# Fitting a Nanobody to Carboxymethylenebutenolidase

This site on bacterial carboxymethylenebutenolidase mixes acidic and basic side chains with exposed tryptophan, methionine and proline. The chemical problem is to cover such a surface while repaying the cost of stripping water from its polar groups.

Target sequence: MWNNFQTDAYEGLIAETISVTGHGGKPVRAYYSRPLGEGPFPGILLIHHMPGWDQFTRETARRFAAQGYSVISPNLYEDFGHGTPEEVAERAREQGGMVDKDVMEDCDGALSFLRSQPNASGRVGVIGMCSGGRHTFLAACTLEGIDCAVDCWGGGVVCPPEQLTPQRPVQPLDYAEKLICPLLGIFGNEDWSPTKEDVDVLEARLKELGKDYEFHRYDGAAHGFWYYHRPMYKHEQAMDSLEKVLAFFEKHLK

Starting nanobody sequence: QVQLQESGGGLVQPGGSLRLSCAASGFTLSDYVMSWVRQAPGEGREWVSTIGARDGATYYADSVKGRFTIARDNVKNTLYLLMDSLKSDDTAVYYCARWDDIGDLFYYWGQGTQVTVSS

Predicted complex (target, then binder):
């Protein structure tokens, strides 16, 4: 439970699974949540991590909806079949994970859905955690119409060439010159992906390029410290960083 | 089949030392990020320590820094947790877990070994 949210600000909200046009022009399911009412509501693209549409991802979407956002999270595992998040994630893992190009196309389709809604304000932000943080950085550099981005402990934004794969053929840091929106970074100083040193490299590059960025780095927190149902959870760091994220979205989207 | 089996738990006095072992089979331990996680009675699970796959970098929760050491023996395919200066707060079931580097979560778990620090 996120203690600083004003869940009573709206009469209610919806949460549903919808279909958007994704990679290859194919239908891709997406988790969609927004407040009741006419809006206008700014949009949030929530880029999930493994194991996909788990408890945390769905609750996070509803939490942002309760704060006045239309939130969408495309199913990046659409090509890996149906099942529980754990079952689908296992199949994705066996095939080397998600393909960056397909992820970007699915995200673009989800962004198009948000913009097309009658209650849309016309502003959209992107947030992702873990692998979703890496994909958030890549989306902020390569997709159009993103007003701000939040990278939560995105491992592999900085990575050596020997770690590239057919599914992940690029180092997203190499696209940093194309970043034109404000970027918020949330990192744990005890993390192994990204390491503290990887975050140093990323920050140095953004500073060199004169980009609009804001990083918050948390002592005592490792990887995935927002996941309240997992052992990595750190309450104080999670609450402080979430306040930073909500303030950032308010500044750039409202 | 991925299997993890912890051992080496037991009863120890405060200030004492203990070494936990986690025998891995079905995969090469050094190819993966590996962790120790503990659970005290009536509590949620708490991350303790991680050793990285790439160059074996080690990471520790603040509650155990300076007292615990994570290590591995690649010949025996075994993960270790060396615990020194044990406190009553260290009483827990200790689990060995393999990190999924694609999904950033602890995916494979052992059955756990009980550590009891009697005050």
């Amino acid at each position: 439970m996120w203690n600083n949210f004003q869940t009573d600000a709206y009469e209610g909200l919806i949460a549903e699974t919808i279909s958007v046009t994704g990679h290859g022009g194919k239908p891709v399911r997406a988790y969609y949540s927004r407040p009741l009412g006419e809006g206008p509501f700014p949009g949030i693209l929530l880029i999930h991590h493994m194991p996909g549409w788990d408890q945390f991802t769905r609750e996070t979407a509803r939490r942002f909806a309760a704060q006045g956002y239309s939130v969408i999270s495309p199913n990046l595992y659409e090509d890996f079949g149906h099942g529980t998040p754990e079952e689908v994630a296992e199949r994705a893992r066996e095939q080397g994970g998600m393909v960056d190009k397909d992820v970007m196309e699915d995200c673009d389709g989800a962004l198009s859905f948000l913009r097309s809604q009658p209650n849309a304000s016309g502003r959209v932000g992107v947030i992702g955690m873990c692998s979703g943080g890496r994909h958030t950085f890549l989306a902020a550099c390569t997709l159009e119409g993103i007003d701000c981005a939040v990278d939560c402990w995105g491992g592999g934004v900085v990575c050596p060439p020997e770690q590239l794969t057919p599914q992940r053929p690029v180092q997203p840091l190499d696209y940093a010159e194309k970043l034109i929106c404000p970027l918020l970074g949330i990192f744990g100083n005890e993390d192994w992906s990204p390491t503290k040193e990887d975050v140093d490299v990323l920050e140095a590059r953004l500073k060199e390029l004169g980009k609009d960025y804001e990083f918050h780095r948390y002592d005592g927190a490792a990887h995935g410290f927002w996941y309240y149902h997992r052992p990595m959870y750190k309450h104080e760091q999670a609450m402080d960083s979430l306040e930073k994220v909500l303030a950032f979205f308010e500044k750039h989207l409202k | 089949q991925v299997q993890l089996q912890e051992s080496g738990g037991g009863l120890v006095q405060p200030g004492g030392s203990l070494r936990l072992s986690c025998a891995a089979s079905g995969f090469t331990l050094s190819d993966y990020v590996m962790s120790w996680v503990r659970q005290a009675p009536g509590e949620g699970r708490e991350w303790v320590s991680t050793i990285g796959a790439r160059d074996g970098a080690t990471y520790y929760a603040d509650s155990v820094k300076g007292r615990f050491t994570i290590a591995r023996d690649n010949v025996k395919n075994t993960l270790y947790l060396l615990m020194d200066s044990l406190k009553s707060d260290d009483t827990a079931v200790y689990y060995c877990a393999r990190w999924d580097d694609i999904g950033d979560l602890f995916y494979y778990w052992g059955q756990g070994t009980q550590v009891t620090v009697s005050s």

All structures and outcomes here come from computation, not from experiment. Residues are numbered sequentially along each chain, without an antibody numbering scheme. Each variant is compared with its parent sequence, the best design up to that point.

## The middle of CDR3

Can the Gly103Leu variant out-bind the starting sequence?

Yes, it is predicted to. Binder Gly103 only grazes target Met50, whereas leucine rests against Met50, Ala89 and Arg93, probably covering nonpolar surface that glycine leaves open. The pose also shifts: binder Tyr107 gains a hydrogen bond to target Glu90, and target Glu190 meets binder Tyr59 while parting from the like-charged binder Asp62. Leu103 is carried forward.

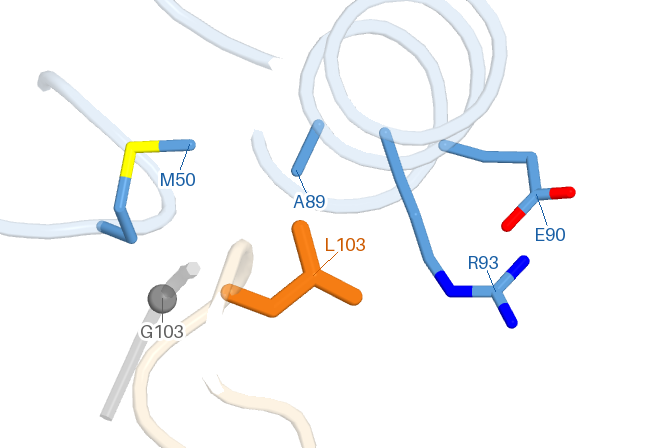
Gly103Leu, with the old residue in gray, the new in orange, and target Met50, Ala89, Glu90 and Arg93 in blue. Dashes in these pictures mark polar contacts in a single prediction; some don't hold up in repeat predictions, and the text doesn't count them.

Is it correct to say that Ile102Asn outperforms the parent sequence?

No, it underperforms badly in predicted binding. Binder Ile102 lies against target Arg93 and Gly96, while asparagine only skims Met50, Gly96 and Arg168. A polar amide seems a poor replacement for a branched hydrocarbon here. Ile102 stays.

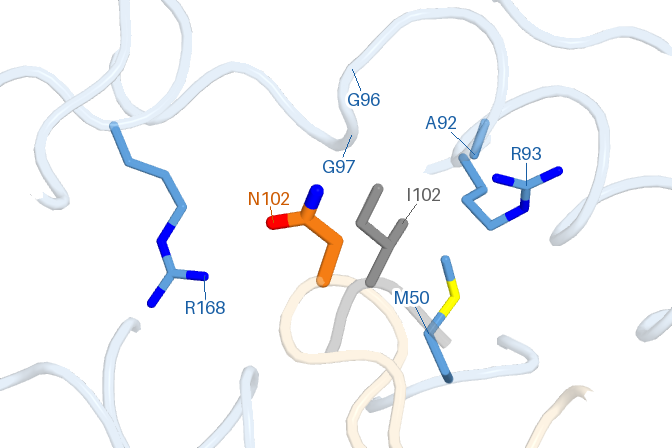
Ile102Asn with target Met50, Arg93, Gly96 and Arg168.

## Around target Trp192 and Cys130

What does Val33Trp/Thr50Leu do to affinity?

It sharply lowers predicted affinity. Binder Val33 in CDR1 and Thr50 in CDR2 both touch target Trp192, and the variant cannot be placed reliably on the target. Larger side chains may crowd the space that the target's indole ring needs, although neither substitution can be blamed alone.

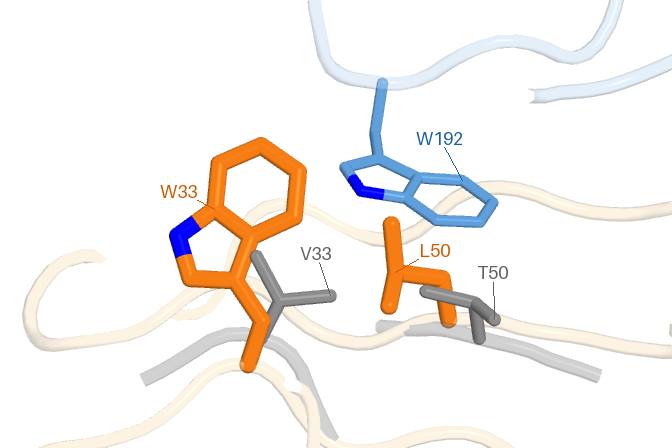
Val33Trp/Thr50Leu with target Trp192.

How does binding shift, if at all, with Asp104Glu/Leu105Glu?

Predicted binding shifts upward. Like the aspartate before it, binder Glu104 touches target Cys130, but it also reaches Ser131 and forms hydrogen bonds with that residue's backbone and with His223. Binder Glu105 keeps leucine's contacts with target Pro51 and Arg230 and adds a salt bridge to the arginine. Longer reach and charge pairing may both contribute, and both substitutions enter the parent sequence.

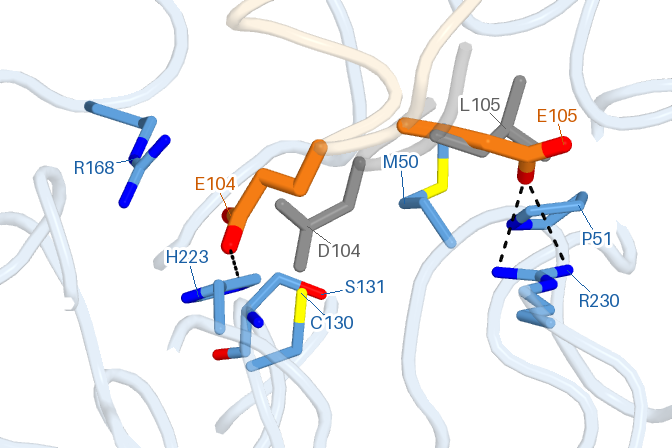
Asp104Glu/Leu105Glu with target Pro51, Cys130, Ser131, His223 and Arg230.

## The target's Glu190 loop and Arg93 helix

Is Tyr59His/Asp100Tyr better, worse or the same for binding?

Far worse, by prediction. In the parent sequence, Tyr59 of CDR2 spans target Glu190, Asp191 and Trp192, while binder Asp100 forms a salt bridge with target Arg93. The variant has no dependable pose, so the smaller ring and the missing charge are only plausible causes.

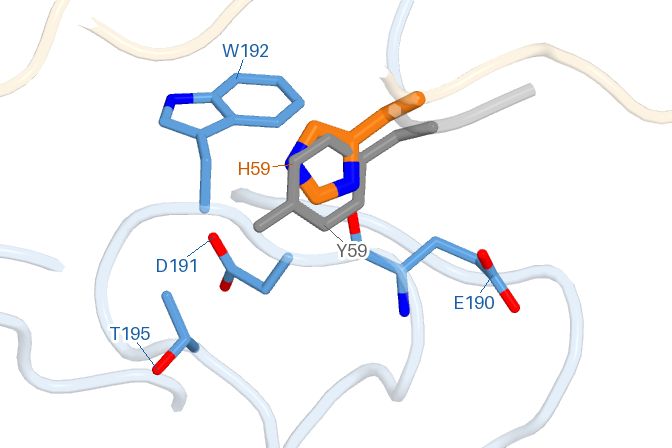
Tyr59His with target Glu190, Asp191, Trp192 and Thr195.

Can Asp100Pro/Tyr107Arg out-bind the parent sequence?

No, it is predicted to fall far short. It removes both the acid that pairs with target Arg93 and the tyrosine that hydrogen-bonds to target Glu90. Proline could also distort CDR3 by restricting its backbone, but the modelled complex is too uncertain to show what either new residue does.

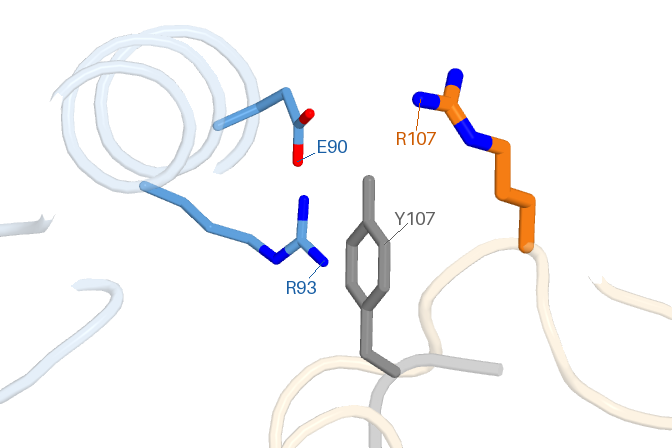
Tyr107Arg with target Glu90 and Arg93, the variant overlaid on the parent's pose.

Is it true that Leu103Gln/Tyr107Ile outperforms the parent sequence?

No, its computed binding is weaker. Binder Gln103 keeps leucine's contact with target Ala89, touches Pro51 and hydrogen-bonds to the Pro85 backbone, but leaves Arg93. Binder Ile107 loses the hydrogen bond to target Glu90 and merely brushes the helix. Target Arg93 also loses packing from binder Asp100 and a hydrogen bond from binder Tyr108, suggesting a looser hold on this helix.

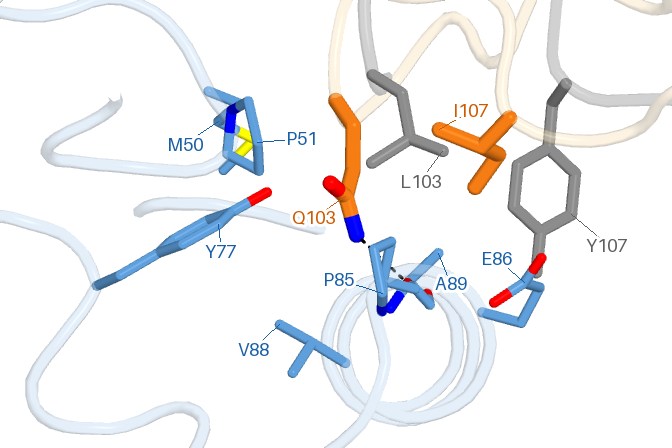
Leu103Gln/Tyr107Ile with target Pro51, Pro85, Glu86 and Ala89.

What does Tyr59Pro do to affinity?

It lowers predicted affinity. Proline retains the contact with target Glu190 but gives up Asp191 and Trp192. Because this substitution stands alone, the loss traces to binder position 59. The broad tyrosine ring probably covers this loop in a way that compact proline cannot.

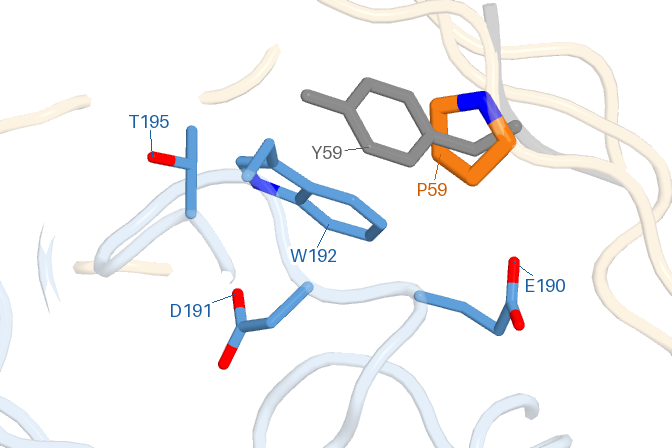
Tyr59Pro with target Glu190, Asp191 and Trp192.

## Around target Trp192, Arg230 and Met232

Which way, if any, does binding move with Trp99Thr/Phe106Tyr?

Modelled binding moves steeply downward. Binder Trp99 and Phe106 both sit against target Trp192 and Met232, and Trp99 also meets target His223. Threonine removes a large aromatic surface, while tyrosine brings a hydroxyl into largely nonpolar surroundings. Either could be harmful, and the variant yields no trustworthy pose to inspect.

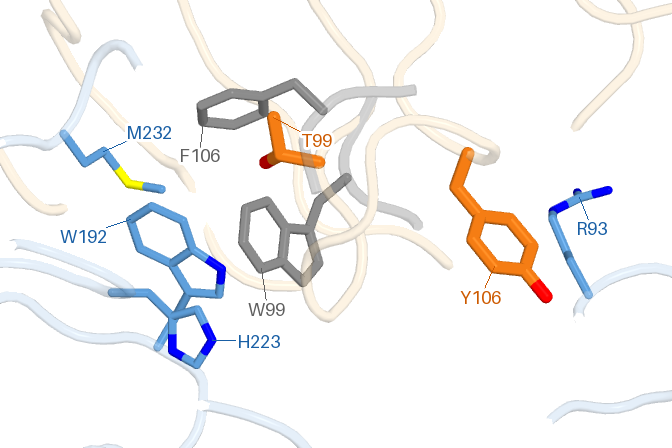
Trp99Thr/Phe106Tyr overlaid on the parent's pose, with target Arg93, Trp192, His223 and Met232.

Does Glu105Gln/Phe106Val bind better than the parent sequence, worse or the same?

Much worse, in the prediction. Binder Gln105 offers target Arg230 a hydrogen bond in place of a salt bridge and no longer rests on Pro51. Binder Val106 loses target Trp192 and scarcely reaches Met232. Lost charge and lost bulk are both reasonable explanations.

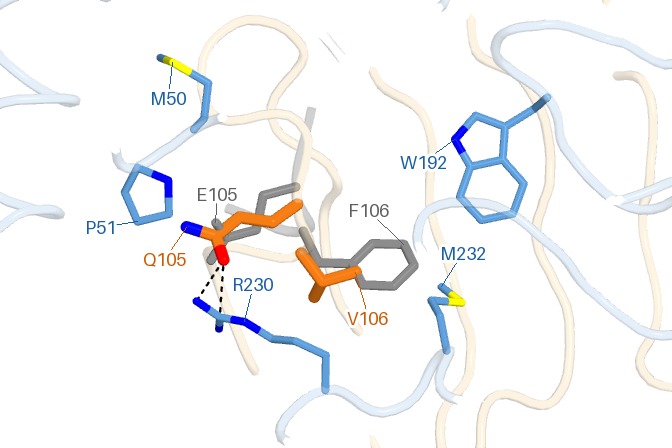
Glu105Gln/Phe106Val with target Pro51, Trp192, Arg230 and Met232.

Can Tyr59Leu/Glu105Gly out-bind the parent sequence?

No, its expected binding falls well short. Binder Leu59 still touches target Glu190 and Trp192 but misses Asp191. Binder Gly105 makes no lasting contact, forfeiting target Pro51 and the Arg230 salt bridge. More contact disappears at position 105, but that does not establish which substitution costs more.

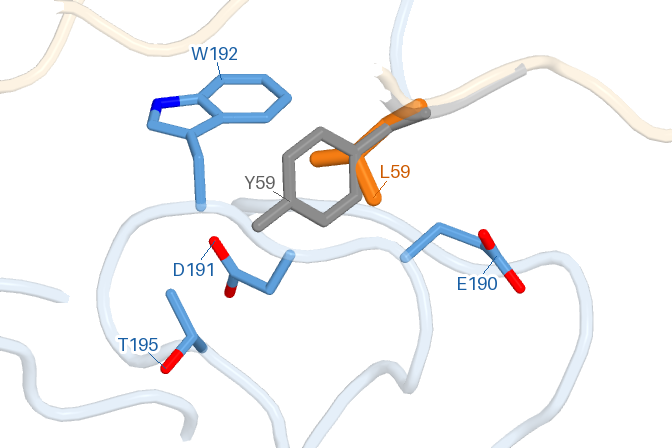
Tyr59Leu with target Glu190, Asp191 and Trp192.

## Along CDR3 and across to CDR2

Is it correct to say that Asp100Lys/Tyr108Thr outperforms the parent sequence?

No, it is predicted to underperform by a wide margin. Target Arg93 loses its salt bridge with binder Asp100 and its hydrogen bond with binder Tyr108. The new lysine pairs with target Glu86 and Glu90, while the threonine finds no steady partner. The pose shifts, adding contacts at binder positions 104 and 105 but removing some at Trp47, Tyr59 and Ile102. The new salt bridges apparently do not repay these losses.

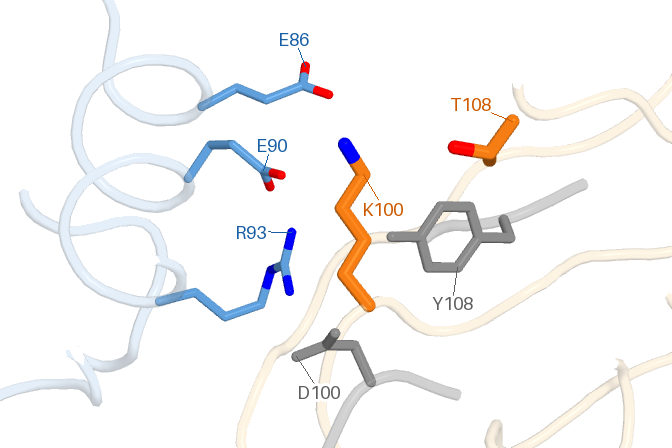
Asp100Lys/Tyr108Thr with target Glu86, Glu90 and Arg93.

What does Arg98Tyr/Glu104Asp do to affinity?

It greatly lowers computed affinity. Replacing binder Arg98 removes a like charge near target Arg93, but the tyrosine makes no stable contact, and binder Tyr108 loses its hydrogen bond to Arg93. Binder Asp104 keeps target Cys130 and the Ser131 backbone bond, yet loses the packing against Ser131 and the hydrogen bond to His223. This fits a preference for the longer acid, though Arg98 may also help shape the loop.

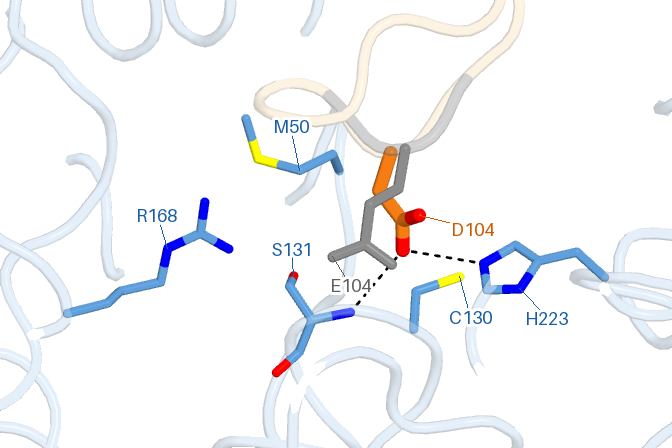
Glu104Asp with target Cys130, Ser131 and His223.

How does binding shift, if at all, with Glu105Asp/Tyr107Arg?

It shifts upward in the prediction. Binder Asp105 lets go of target Pro51 but keeps the Arg230 salt bridge. Binder Arg107 trades the hydrogen bond to target Glu90 for contact with Glu86, close to the like-charged Arg93. These contacts do not readily explain the gain. It may come from binder Ile102, which leaves target Gly96 and settles against Pro51, Tyr77 and Ala89. Both substitutions are carried forward.

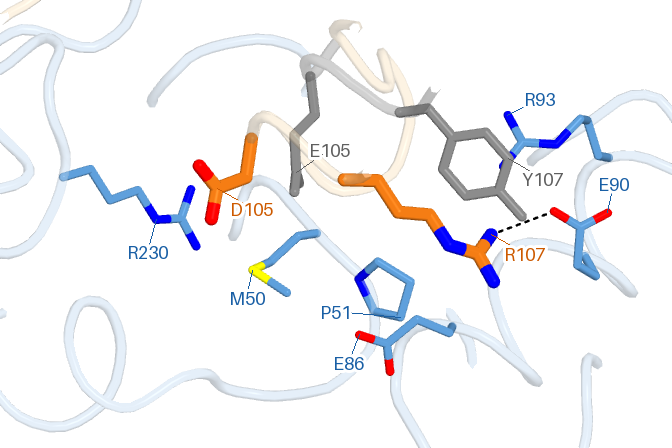
Glu105Asp/Tyr107Arg with target Pro51, Glu86, Glu90, Arg93 and Arg230.

Is Tyr59His/Leu103His better, worse or the same for binding?

Far worse, as modelled. Binder His59 hydrogen-bonds to the backbone of target Glu190 and keeps Trp192, but loses Asp191. Binder His103 exchanges leucine's contacts with target Pro85 and Ala89 for Pro51, Glu90 and a backbone hydrogen bond to Arg230. Meanwhile, binder Ile102 loses target Pro51 and Tyr77. Disturbed nonpolar packing may outweigh the added hydrogen bonds.

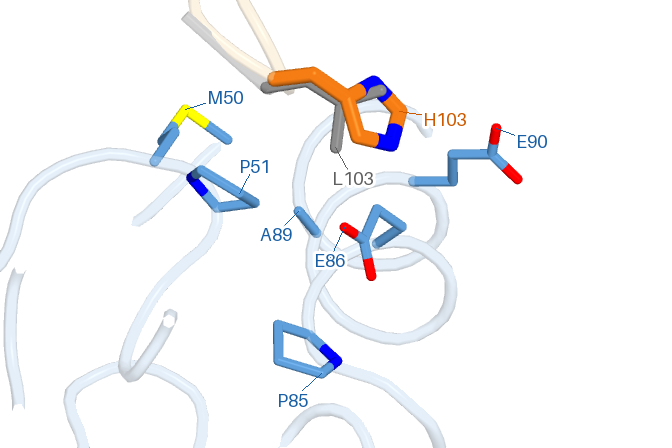
Leu103His with target Pro51, Pro85, Glu86, Ala89 and Glu90.

Can Asp100Tyr/Glu104Tyr out-bind the parent sequence?

No, predicted binding falls far short. In the parent sequence, Asp100 pairs with target Arg93, while binder Glu104 lies against target His49 and Cys130 and hydrogen-bonds to His223. No reliable pose emerges for the variant. Bulky neutral rings cannot supply the charge of these acids and may not fit their spaces.

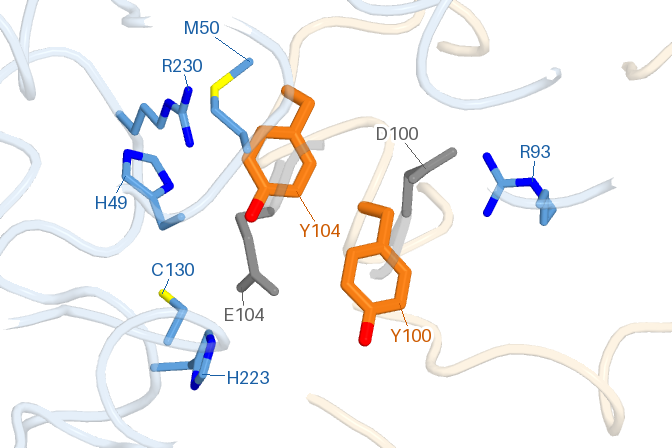
Asp100Tyr/Glu104Tyr overlaid on the parent's pose, with target His49, Arg93, Cys130, His223 and Arg230.

## The whole interface

The best design overall carries Gly103Leu/Asp104Glu/Leu105Asp/Tyr107Arg. It is predicted to bind far better than the starting sequence, and its interface is modelled with confidence.

Final sequence: QVQLQESGGGLVQPGGSLRLSCAASGFTLSDYVMSWVRQAPGEGREWVSTIGARDGATYYADSVKGRFTIARDNVKNTLYLLMDSLKSDDTAVYYCARWDDILEDFRYWGQGTQVTVSS

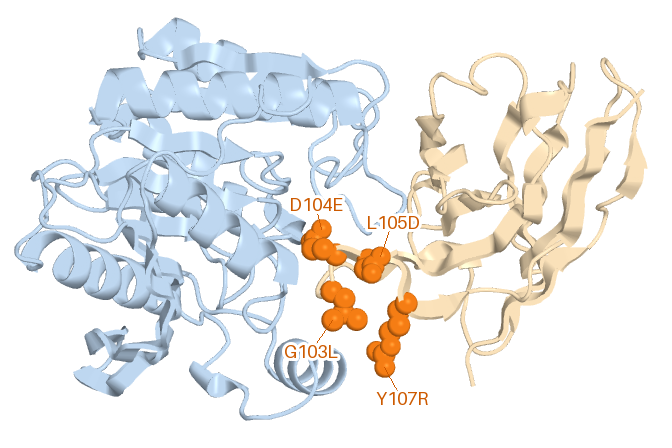
The final complex, with the target in pale blue, the binder in pale orange and the side chains that differ from the start as orange spheres.

The predictions favor a CDR3 that combines well-placed acids with nonpolar packing. Binder Asp100 pairs with target Arg93, as does binder Asp101 in the final model. Glutamate at binder position 104 reaches target Cys130 and His223, and either acid at 105 pairs with target Arg230. Between them, hydrophobic Ile102 and Leu103 cover target Pro51, Tyr77 and the helix around Ala89. Arginine at binder position 107 is favored in company with Asp105, but its own contribution is unknown.

Around target Trp192 and Met232, the predictions favor aromatic side chains at binder positions 59, 99 and 106 and small ones at 33 and 50. Binder framework residues Val37, Arg45 and Trp47 meet target Pro231, and binder Lys65 pairs with target Glu190, though no variant tests these positions.

The changes to avoid are removing or reversing the CDR3 acids, making positions 102 and 103 polar, shrinking the aromatic side chains at 59, 99 and 106, and crowding target Trp192. The evidence is most direct at binder positions 59, 102 and 103, where single substitutions isolate the effect. Elsewhere it rests on paired changes.